The awkward thing about this site is that it asks for two kinds of chemistry side by side. One part is polar and charged, with an arginine, an acid close to it and exposed backbone. Next to it lies a patch of proline, tyrosine, tryptophan and glycine that offers mostly nonpolar surface, edged by a lysine. A binder has to satisfy the first without spoiling its fit to the second. The target is a GNAT-family acetyltransferase from Eubacteriales, a family that transfers acetyl groups from acetyl-CoA. Everything here about structure or binding is computed; nothing has been measured.

Target sequence: MEFTKEANRIFAKNADGKLIAEVTFPDRSATTVDIDHTFVDDSLRGQGVAGQLMLAAVDAIRAQGKKAIATCPYAVGWFQKNPEFSDLLDSEISRNK

Starting binder, 63 residues: PNYDFEENRKLFRERLRERDPERAEYYFEKYTNDFDNFVELWIDDPYLTIEDIIELFVNIILQ

Here is the predicted structure of the unmutated complex.
């Protein structure tokens, strides 16, 4: 599905303007972001949208030259089950938090 | 894993109640969106067991 991409937010709205998917990753420092929120509307369940949001977020964060921590519970689990993306994680920042 | 989201969601809730009966309803109410995202994480990965995902969910939420 298509996402609208902003510097620290990727989201989708349906034809009625309702927010139906969102991932946010506000700046935590000049070089790191915190993936702190993932949302998928009930209408999209069973379509793998949460994983699509994470892939889009990873791509956007890499394009900015940044690293990430994850405080969103889903994002924490997603990185653990998708270790090929773990190079994006800043483990020192996560531990100091 | 069953590919029907609603059946898998029900199974995940039942196993979470079994794992942590005192706090299961707290998780369902407070972390509904994350809970459903974790059900989809399980469905999308054929190598995960429901026990693996439940343990991950509980450990992340509790910390």
């Amino acid at each position: 599905m298509e996402f609208t991409k902003e510097a620290n937010r990727i989201f989708a709205k349906n034809a009625d303007g309702k927010l139906i998917a969102e991932v946010t990753f506000p700046d935590r420092s000049a070089t790191t972001v915190d993936i702190d929120h993932t949302f998928v509307d009930d209408s999209l369940r069973g379509q793998g949208v949460a994983g699509q949001l994470m892939l889009a977020a990873v791509d956007a964060i890499r394009a900015q030259g940044k690293k990430a921590i994850a405080t969103c519970p889903y994002a924490v689990g997603w990185f653990q089950k998708n270790p090929e993306f773990s190079d994006l994680l800043d483990s020192e920042i996560s531990r100091n938090k | 894993p069953n590919y029907d989201f609603e059946e898998n969601r029900k199974l995940f809730r039942e196993r979470l109640r079994e794992r942590d009966p005192e706090r299961a309803e707290y998780y369902f109410e407070k972390y509904t969106n994350d809970f459903d995202n974790f059900v989809e994480l399980w469905i999308d990965d054929p190598y995960l067991t429901i026990e693996d995902i439940i343990e991950l969910f509980v450990n992340i939420i509790l910390q």

In the starting model, the binder's second helix does most of the work. Its Asn33, Asn37 and Glu40 make polar contacts around target Arg45, while its Leu41 packs on target Trp78 and Lys81. Binder Phe5, on helix 1, also packs on Arg45, and binder Ile60, on helix 3, covers target Pro73 and Val76. Each trial below changes one binder residue in the template.

## Trial 1: N37W

Under N37W, the interface with the target is predicted to become weaker. The template stays as it is. Asn37 sits mid-helix 2, where it hydrogen-bonds to target Thr38 and Arg45 and packs on Ala50 and Tyr74. With Trp37 the model finds no pose it can trust, so there are no new contacts to read. A likely reason is that the bulky indole can't replace a small amide that pairs with polar neighbors.

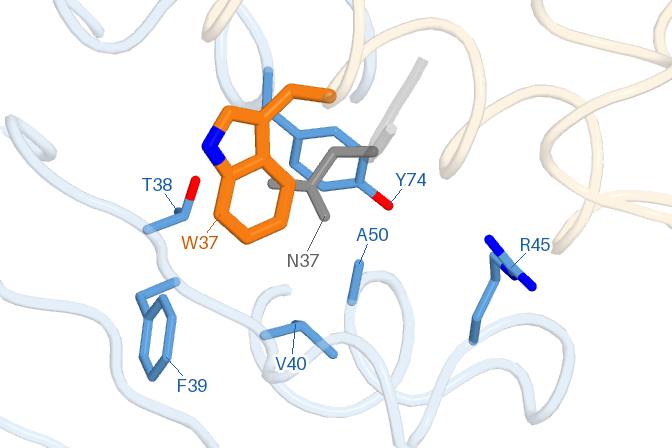
Close-up of N37W, with the old side chain in gray, the new one in orange and target residues, including Thr38, Arg45, Ala50 and Tyr74, in blue. Throughout, dashed lines are the polar contacts of just the one model drawn; some don't hold up in repeat predictions, and the text doesn't count them.

## Trial 2: N33W

Predicted effect on affinity, N33W: detrimental. The template is kept. Asn33 is one turn earlier on helix 2. Its side chain hydrogen-bonds to the backbone of target Val40 and packs on Phe39, and its own backbone hydrogen-bonds to Arg45. The Trp33 version again yields no reliable pose. Size is the probable problem: tryptophan is far larger than asparagine and lacks its amide.

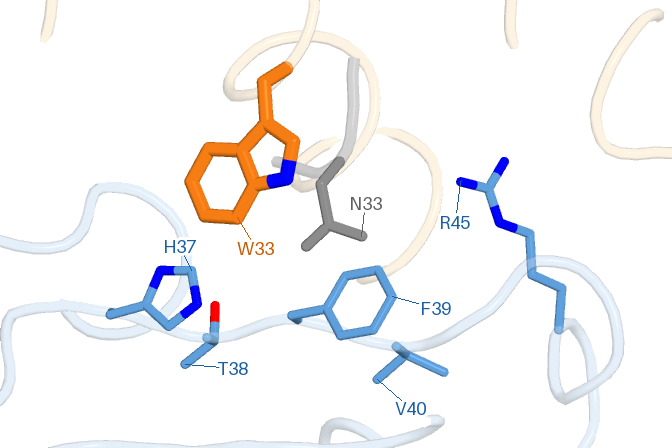
Close-up of N33W beside target residues Phe39, Val40 and Arg45.

## Trial 3: N59D

Binding affinity following N59D turns out much higher, according to the prediction, and Asp59 is carried forward into the template. Residue 59 is on helix 3 and has no steady contact with the target, either as Asn or as Asp. The changes appear elsewhere: binder Asp34 moves its packing from target Pro73 to Tyr74, Asn37 now packs on Val40, and Phe38 lets go of Pro73. Not all of it looks helpful, since binder Glu40 loses its salt bridge with Arg45 and binder Arg9 comes close to that same like-charged residue. The contacts don't explain a gain this large.

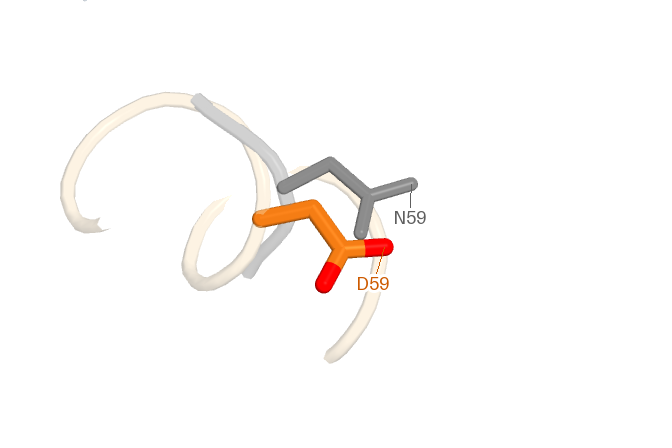
Close-up of N59D, where no target residue is close enough to be drawn.

## Trial 4: L41Y

The predicted binding call for L41Y against the target is essentially no change, so Leu41 stays in the template. On helix 2, Leu41 packs on target Tyr74, Trp78 and Lys81. Tyr41 keeps all three and adds hydrogen bonds to Trp78 and Asn82. Nearby, binder Trp42 swaps Gln80 for Gly77. Tyrosine's ring can plausibly stand in for leucine's nonpolar bulk here, but the additional hydrogen bonds bring no visible benefit.

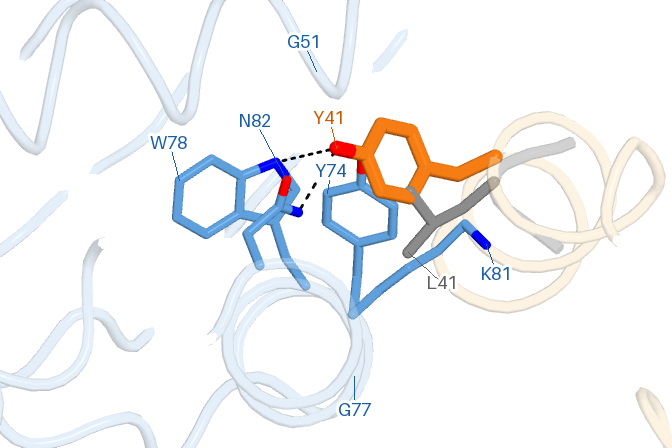
Close-up of L41Y beside target residues Tyr74, Trp78, Lys81 and Asn82.

## Trial 5: N37L

Variant N37L, scored against the target: a predicted loss in affinity. Asn37 remains in the template. This is a cleaner test of the position than tryptophan was, because leucine is close to asparagine in size. Leu37 still packs on target Val40, Ala50 and Tyr74, but the hydrogen bond to Arg45 is gone. Binder Asn33 and Asp34 also lose their packing on Phe39 and Tyr74. The inference is that position 37 needs a polar group facing the arginine, and that packing alone is not enough.

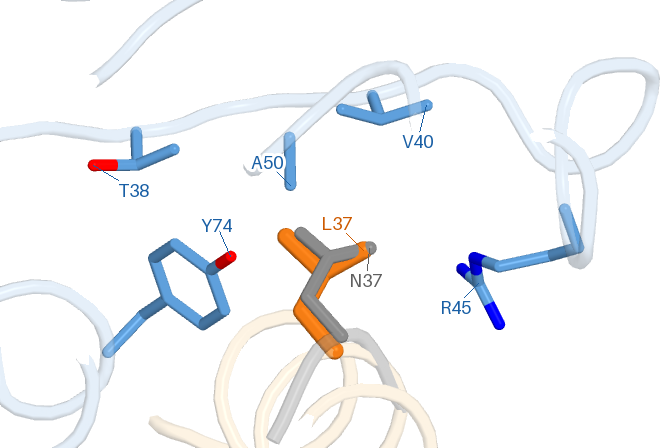
Close-up of N37L beside target residues Val40, Arg45, Ala50 and Tyr74.

## Trial 6: L41I

Under L41I, the interface with the target is predicted to become much weaker, and the template keeps Leu41. Leucine and isoleucine have the same atoms and similar greasiness, so this looks like a mild swap. Even so, the model has no trustworthy pose for Ile41, and the packing on target Tyr74, Trp78 and Lys81 can't be assumed to survive. Since the two differ mainly in where the side chain branches, shape is the likeliest suspect.

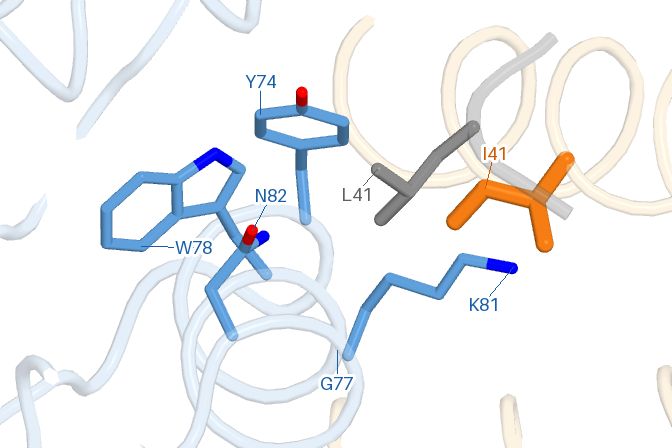
Close-up of L41I, with the variant laid onto the earlier design's pose, near target residues Tyr74, Trp78 and Lys81.

## Trial 7: I60R

Predicted effect on affinity, I60R: strongly detrimental. Ile60 stays. It sits on helix 3 and packs on target Pro73 and Val76. Arg60 holds on to both contacts and adds a hydrogen bond to Gln80, and binder Glu40 even regains its salt bridge with Arg45. Against that, binder Asp34, Asn37 and Phe38 each lose a packing contact. Putting a charged side chain against a nonpolar patch probably costs more than one new hydrogen bond returns.

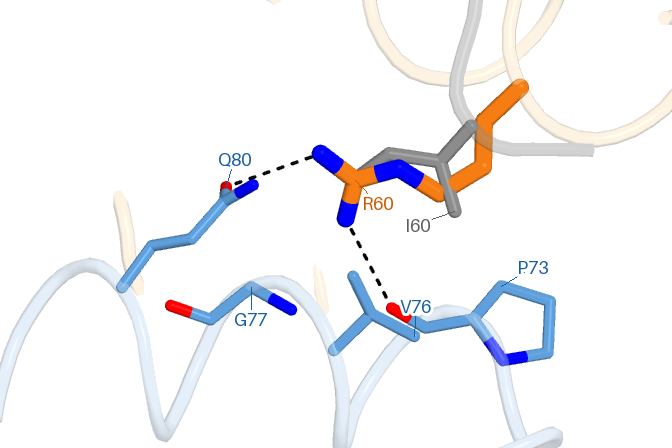
Close-up of I60R beside target residues Pro73, Val76 and Gln80.

## Trial 8: D34L

Binding affinity following D34L turns out lower in the prediction, so Asp34 is retained. This helix 2 residue packs on target Tyr74. Leu34 packs on Tyr74 and Pro73, so its own contact grows. The losses are at its neighbors: binder Asp36 no longer packs on Arg45, Asn37 loses its hydrogen bond to Arg45, and Glu40 loses one to the backbone of Gly46. That weakened polar network may outweigh the extra nonpolar contact.

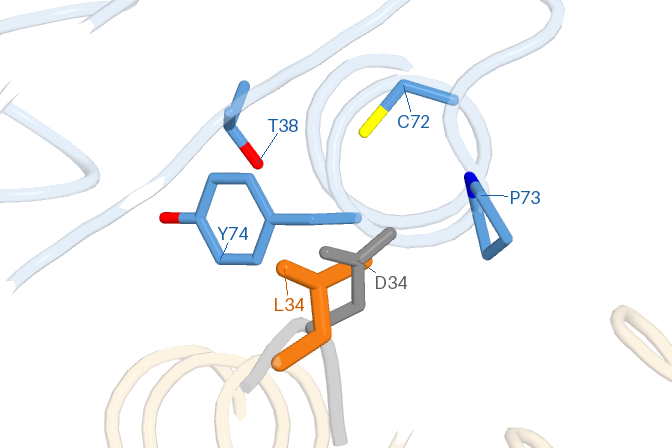
Close-up of D34L beside target residues Thr38, Pro73 and Tyr74.

## Trial 9: L41F

The predicted binding call for L41F against the target is a large loss, and Leu41 holds its place. On paper Phe41 looks fine: it packs on the same target Tyr74, Trp78 and Lys81, and its backbone gains a hydrogen bond to Lys81. Phenylalanine is tyrosine without the hydroxyl, yet Tyr41 came out level with the template. The contacts don't explain why Phe41 does so much worse.

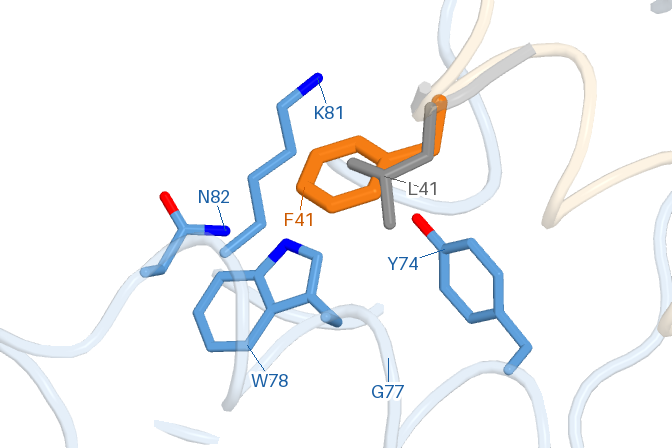
Close-up of L41F beside target residues Tyr74, Trp78 and Lys81.

## Trial 10: F5K

Variant F5K, scored against the target: a large predicted loss in affinity. The template keeps Phe5, the helix 1 residue that packs on target Arg45. Lys5 makes no steady contact, and the whole binder settles into a different pose. Charge offers a simple reading: lysine and arginine are both positive, so a side chain that rested on Arg45 is replaced by one that should be repelled by it.

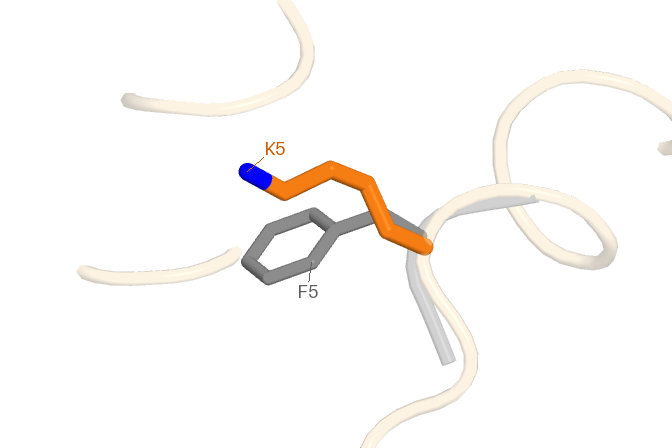
Close-up of F5K, with the old binder laid onto the new pose and no target residue close enough to be drawn.

## Trial 11: N37W

Under N37W, now tried with Asp59 in place, the interface with the target is predicted to become much weaker. Asn37 stays. This time there is a pose to read. Trp37 packs on target Val40, Arg45, Ala50 and Tyr74 and hydrogen-bonds to the backbone of Val40, but the hydrogen bond to Arg45 is missing, as it was with Leu37. Binder Asp36 and Glu40 also lose contacts with Arg45, Gly46 and Gln47. More surface is covered, but probably at the expense of polar contacts.

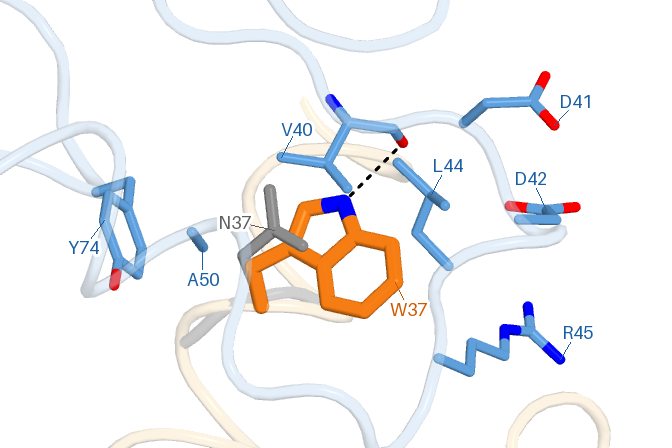
Close-up of N37W in the Asp59 template, beside target residues Val40, Arg45, Ala50 and Tyr74.

## Trial 12: F5H

Predicted effect on affinity, F5H: strongly detrimental. Phe5 is kept. His5 has only a faint contact with target Arg45, and the pose shifts. Binder Arg9 loses its salt bridge with target Asp42, and binder Tyr31 comes off Pro73, while Asn37 and Phe38 pick up some new contacts. Histidine is still aromatic, but it is smaller and more polar than phenylalanine, which may leave too little nonpolar surface to lie against the arginine.

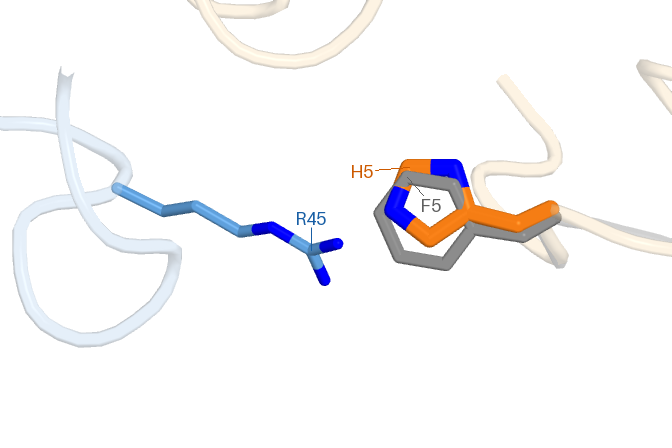
Close-up of F5H near target Arg45, with the old binder laid onto the new pose.

## Trial 13: I60H

Binding affinity following I60H turns out much lower in the prediction, and Ile60 remains. His60 has only weak contact with target Pro73, Val76, Gly77 and Gln80, where isoleucine packed firmly on the first two. Binder Glu40 regains its salt bridge with Arg45, but that doesn't rescue the design. As with Arg60, a polar side chain appears poorly suited to this nonpolar patch.

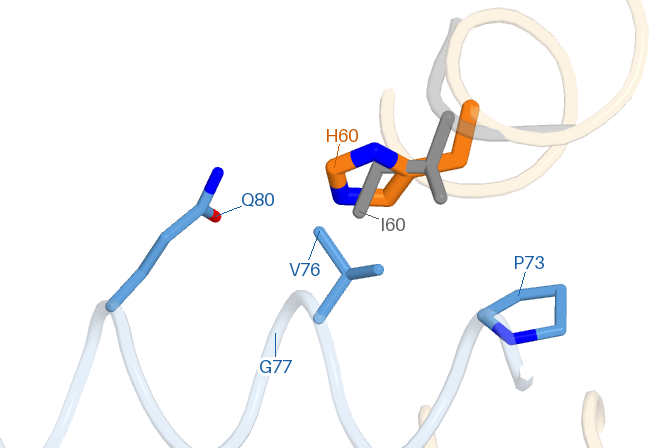
Close-up of I60H beside target residues Pro73, Val76, Gly77 and Gln80.

## Trial 14: L62I

The predicted binding call for L62I against the target is a large loss, so Leu62 stays. Residue 62 is near the end of helix 3 and has no steady target contact before or after the mutation. The only listed difference at the interface is that binder Glu40 loses a hydrogen bond to the backbone of Gln47. That is too little to account for the size of the drop, and the cause remains open.

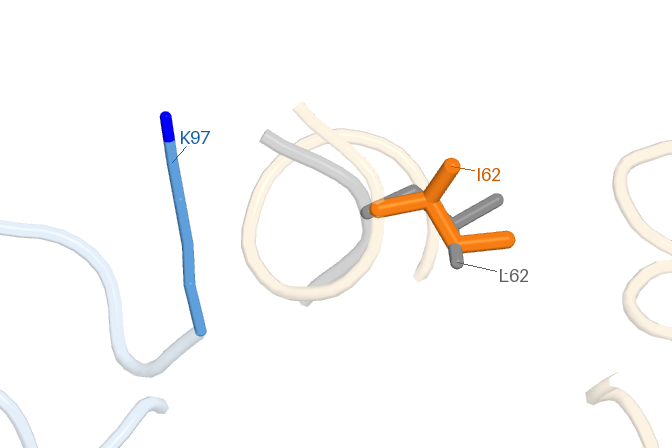
Close-up of L62I, with target Lys97 drawn.

## Trial 15: F38H

Variant F38H, scored against the target: a predicted gain in affinity. His38 joins Asp59 in the template. Phe38, on helix 2, packs on target Gly77, whereas His38 only grazes Tyr74, so the mutated residue itself gives up contact. Around it, binder Asp34 gains a hydrogen bond to Thr38, and Glu40 packs on Arg45 and forms a salt bridge with it. Those polar gains may be the reason, though the same salt bridge appeared in both failed Ile60 variants and so can't be sufficient alone.

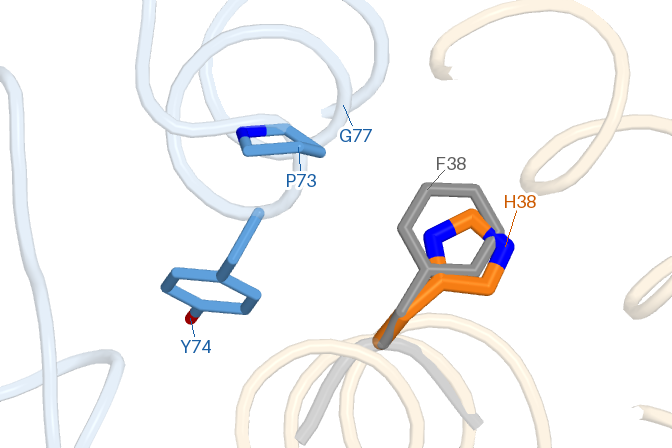
Close-up of F38H beside target residues Pro73, Tyr74 and Gly77.

## Trial 16: L41H

Under L41H, the interface with the target is predicted to become weaker, and Leu41 is kept again. His41 retains the packing on target Tyr74, Trp78 and Lys81 and the backbone hydrogen bond to Lys81, and it adds a hydrogen bond to Asn82. Binder Asp44 even gains a salt bridge with Lys81. The contacts would suggest an improvement, so they don't explain this result.

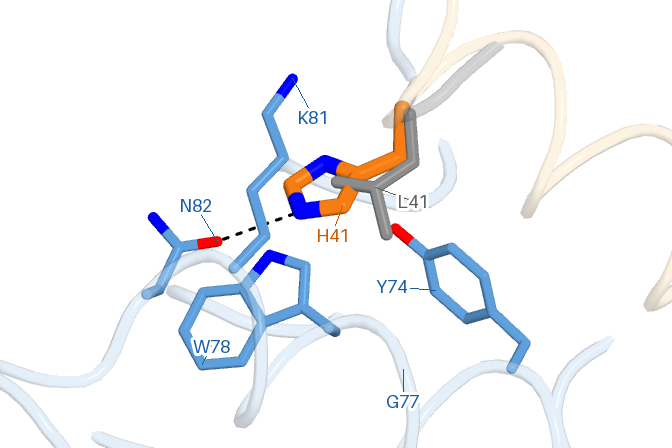
Close-up of L41H beside target residues Tyr74, Trp78, Lys81 and Asn82.

## Trial 17: F5W

Predicted effect on affinity, F5W: none to speak of. The template keeps Phe5. Trp5 packs on target Arg45 just as phenylalanine does. Both are large, mostly nonpolar aromatics, which fits the idea that this is what the position needs, where Lys5 and His5 fell short.

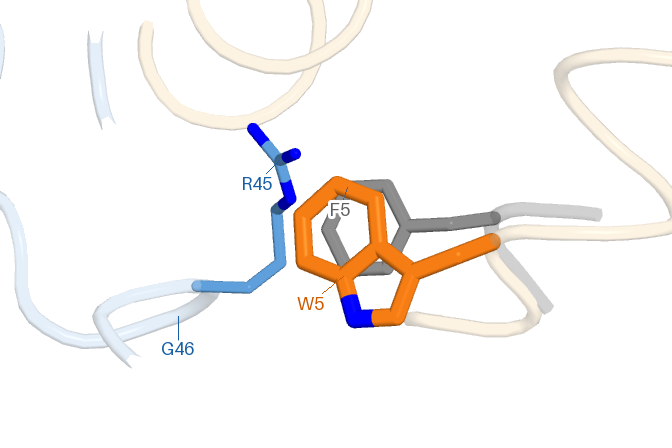
Close-up of F5W beside target residues Arg45 and Gly46.

## What this target wants from a binder

The best design overall is the starting binder with N59D+F38H, and it is predicted to bind far better than the start.

Final binder: PNYDFEENRKLFRERLRERDPERAEYYFEKYTNDFDNHVELWIDDPYLTIEDIIELFVDIILQ

The predictions favor a binder that treats target Arg45 as its polar anchor. Position 37 should stay asparagine: leucine and tryptophan both packed well in readable models, but lost the hydrogen bond to Arg45. Asn33 also looks worth keeping, though only tryptophan was tried there. Asp34 did better than leucine. Asp36 and Glu40 suit the arginine by charge, but neither was mutated, so their importance is inferred.

Position 5 favors a large, nonpolar aromatic over Arg45, either Phe or Trp, and disfavors Lys and His. Position 60 favors isoleucine against Pro73 and Val76, with Arg and His both costly. At position 41, Leu and Tyr are predicted to be equivalent, while Ile, Phe and His all lose, for reasons the contacts don't settle. Position 38 doesn't need a greasy side chain, as His is predicted to be better than Phe.

Avoid adding bulk where a small amide already pairs with the target, and avoid placing polar groups on the proline-valine patch. Don't judge a mutation by its own contacts alone, either: positions 59 and 62 have no steady contact with the target, yet changes there shift the prediction strongly, one up and one down.

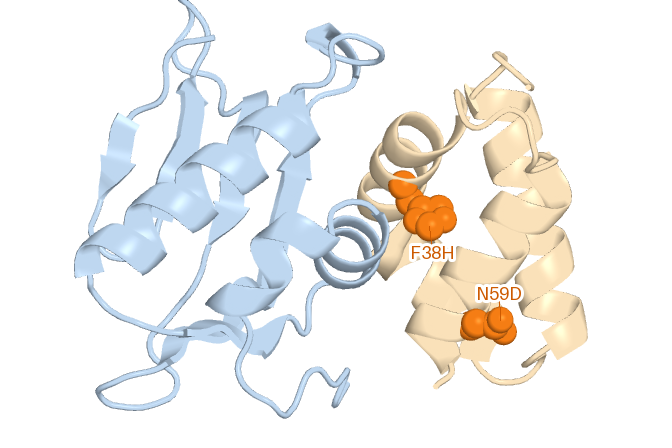
The whole final complex, with the target in pale blue, the binder in pale orange and the side chains that differ from the start shown as orange spheres.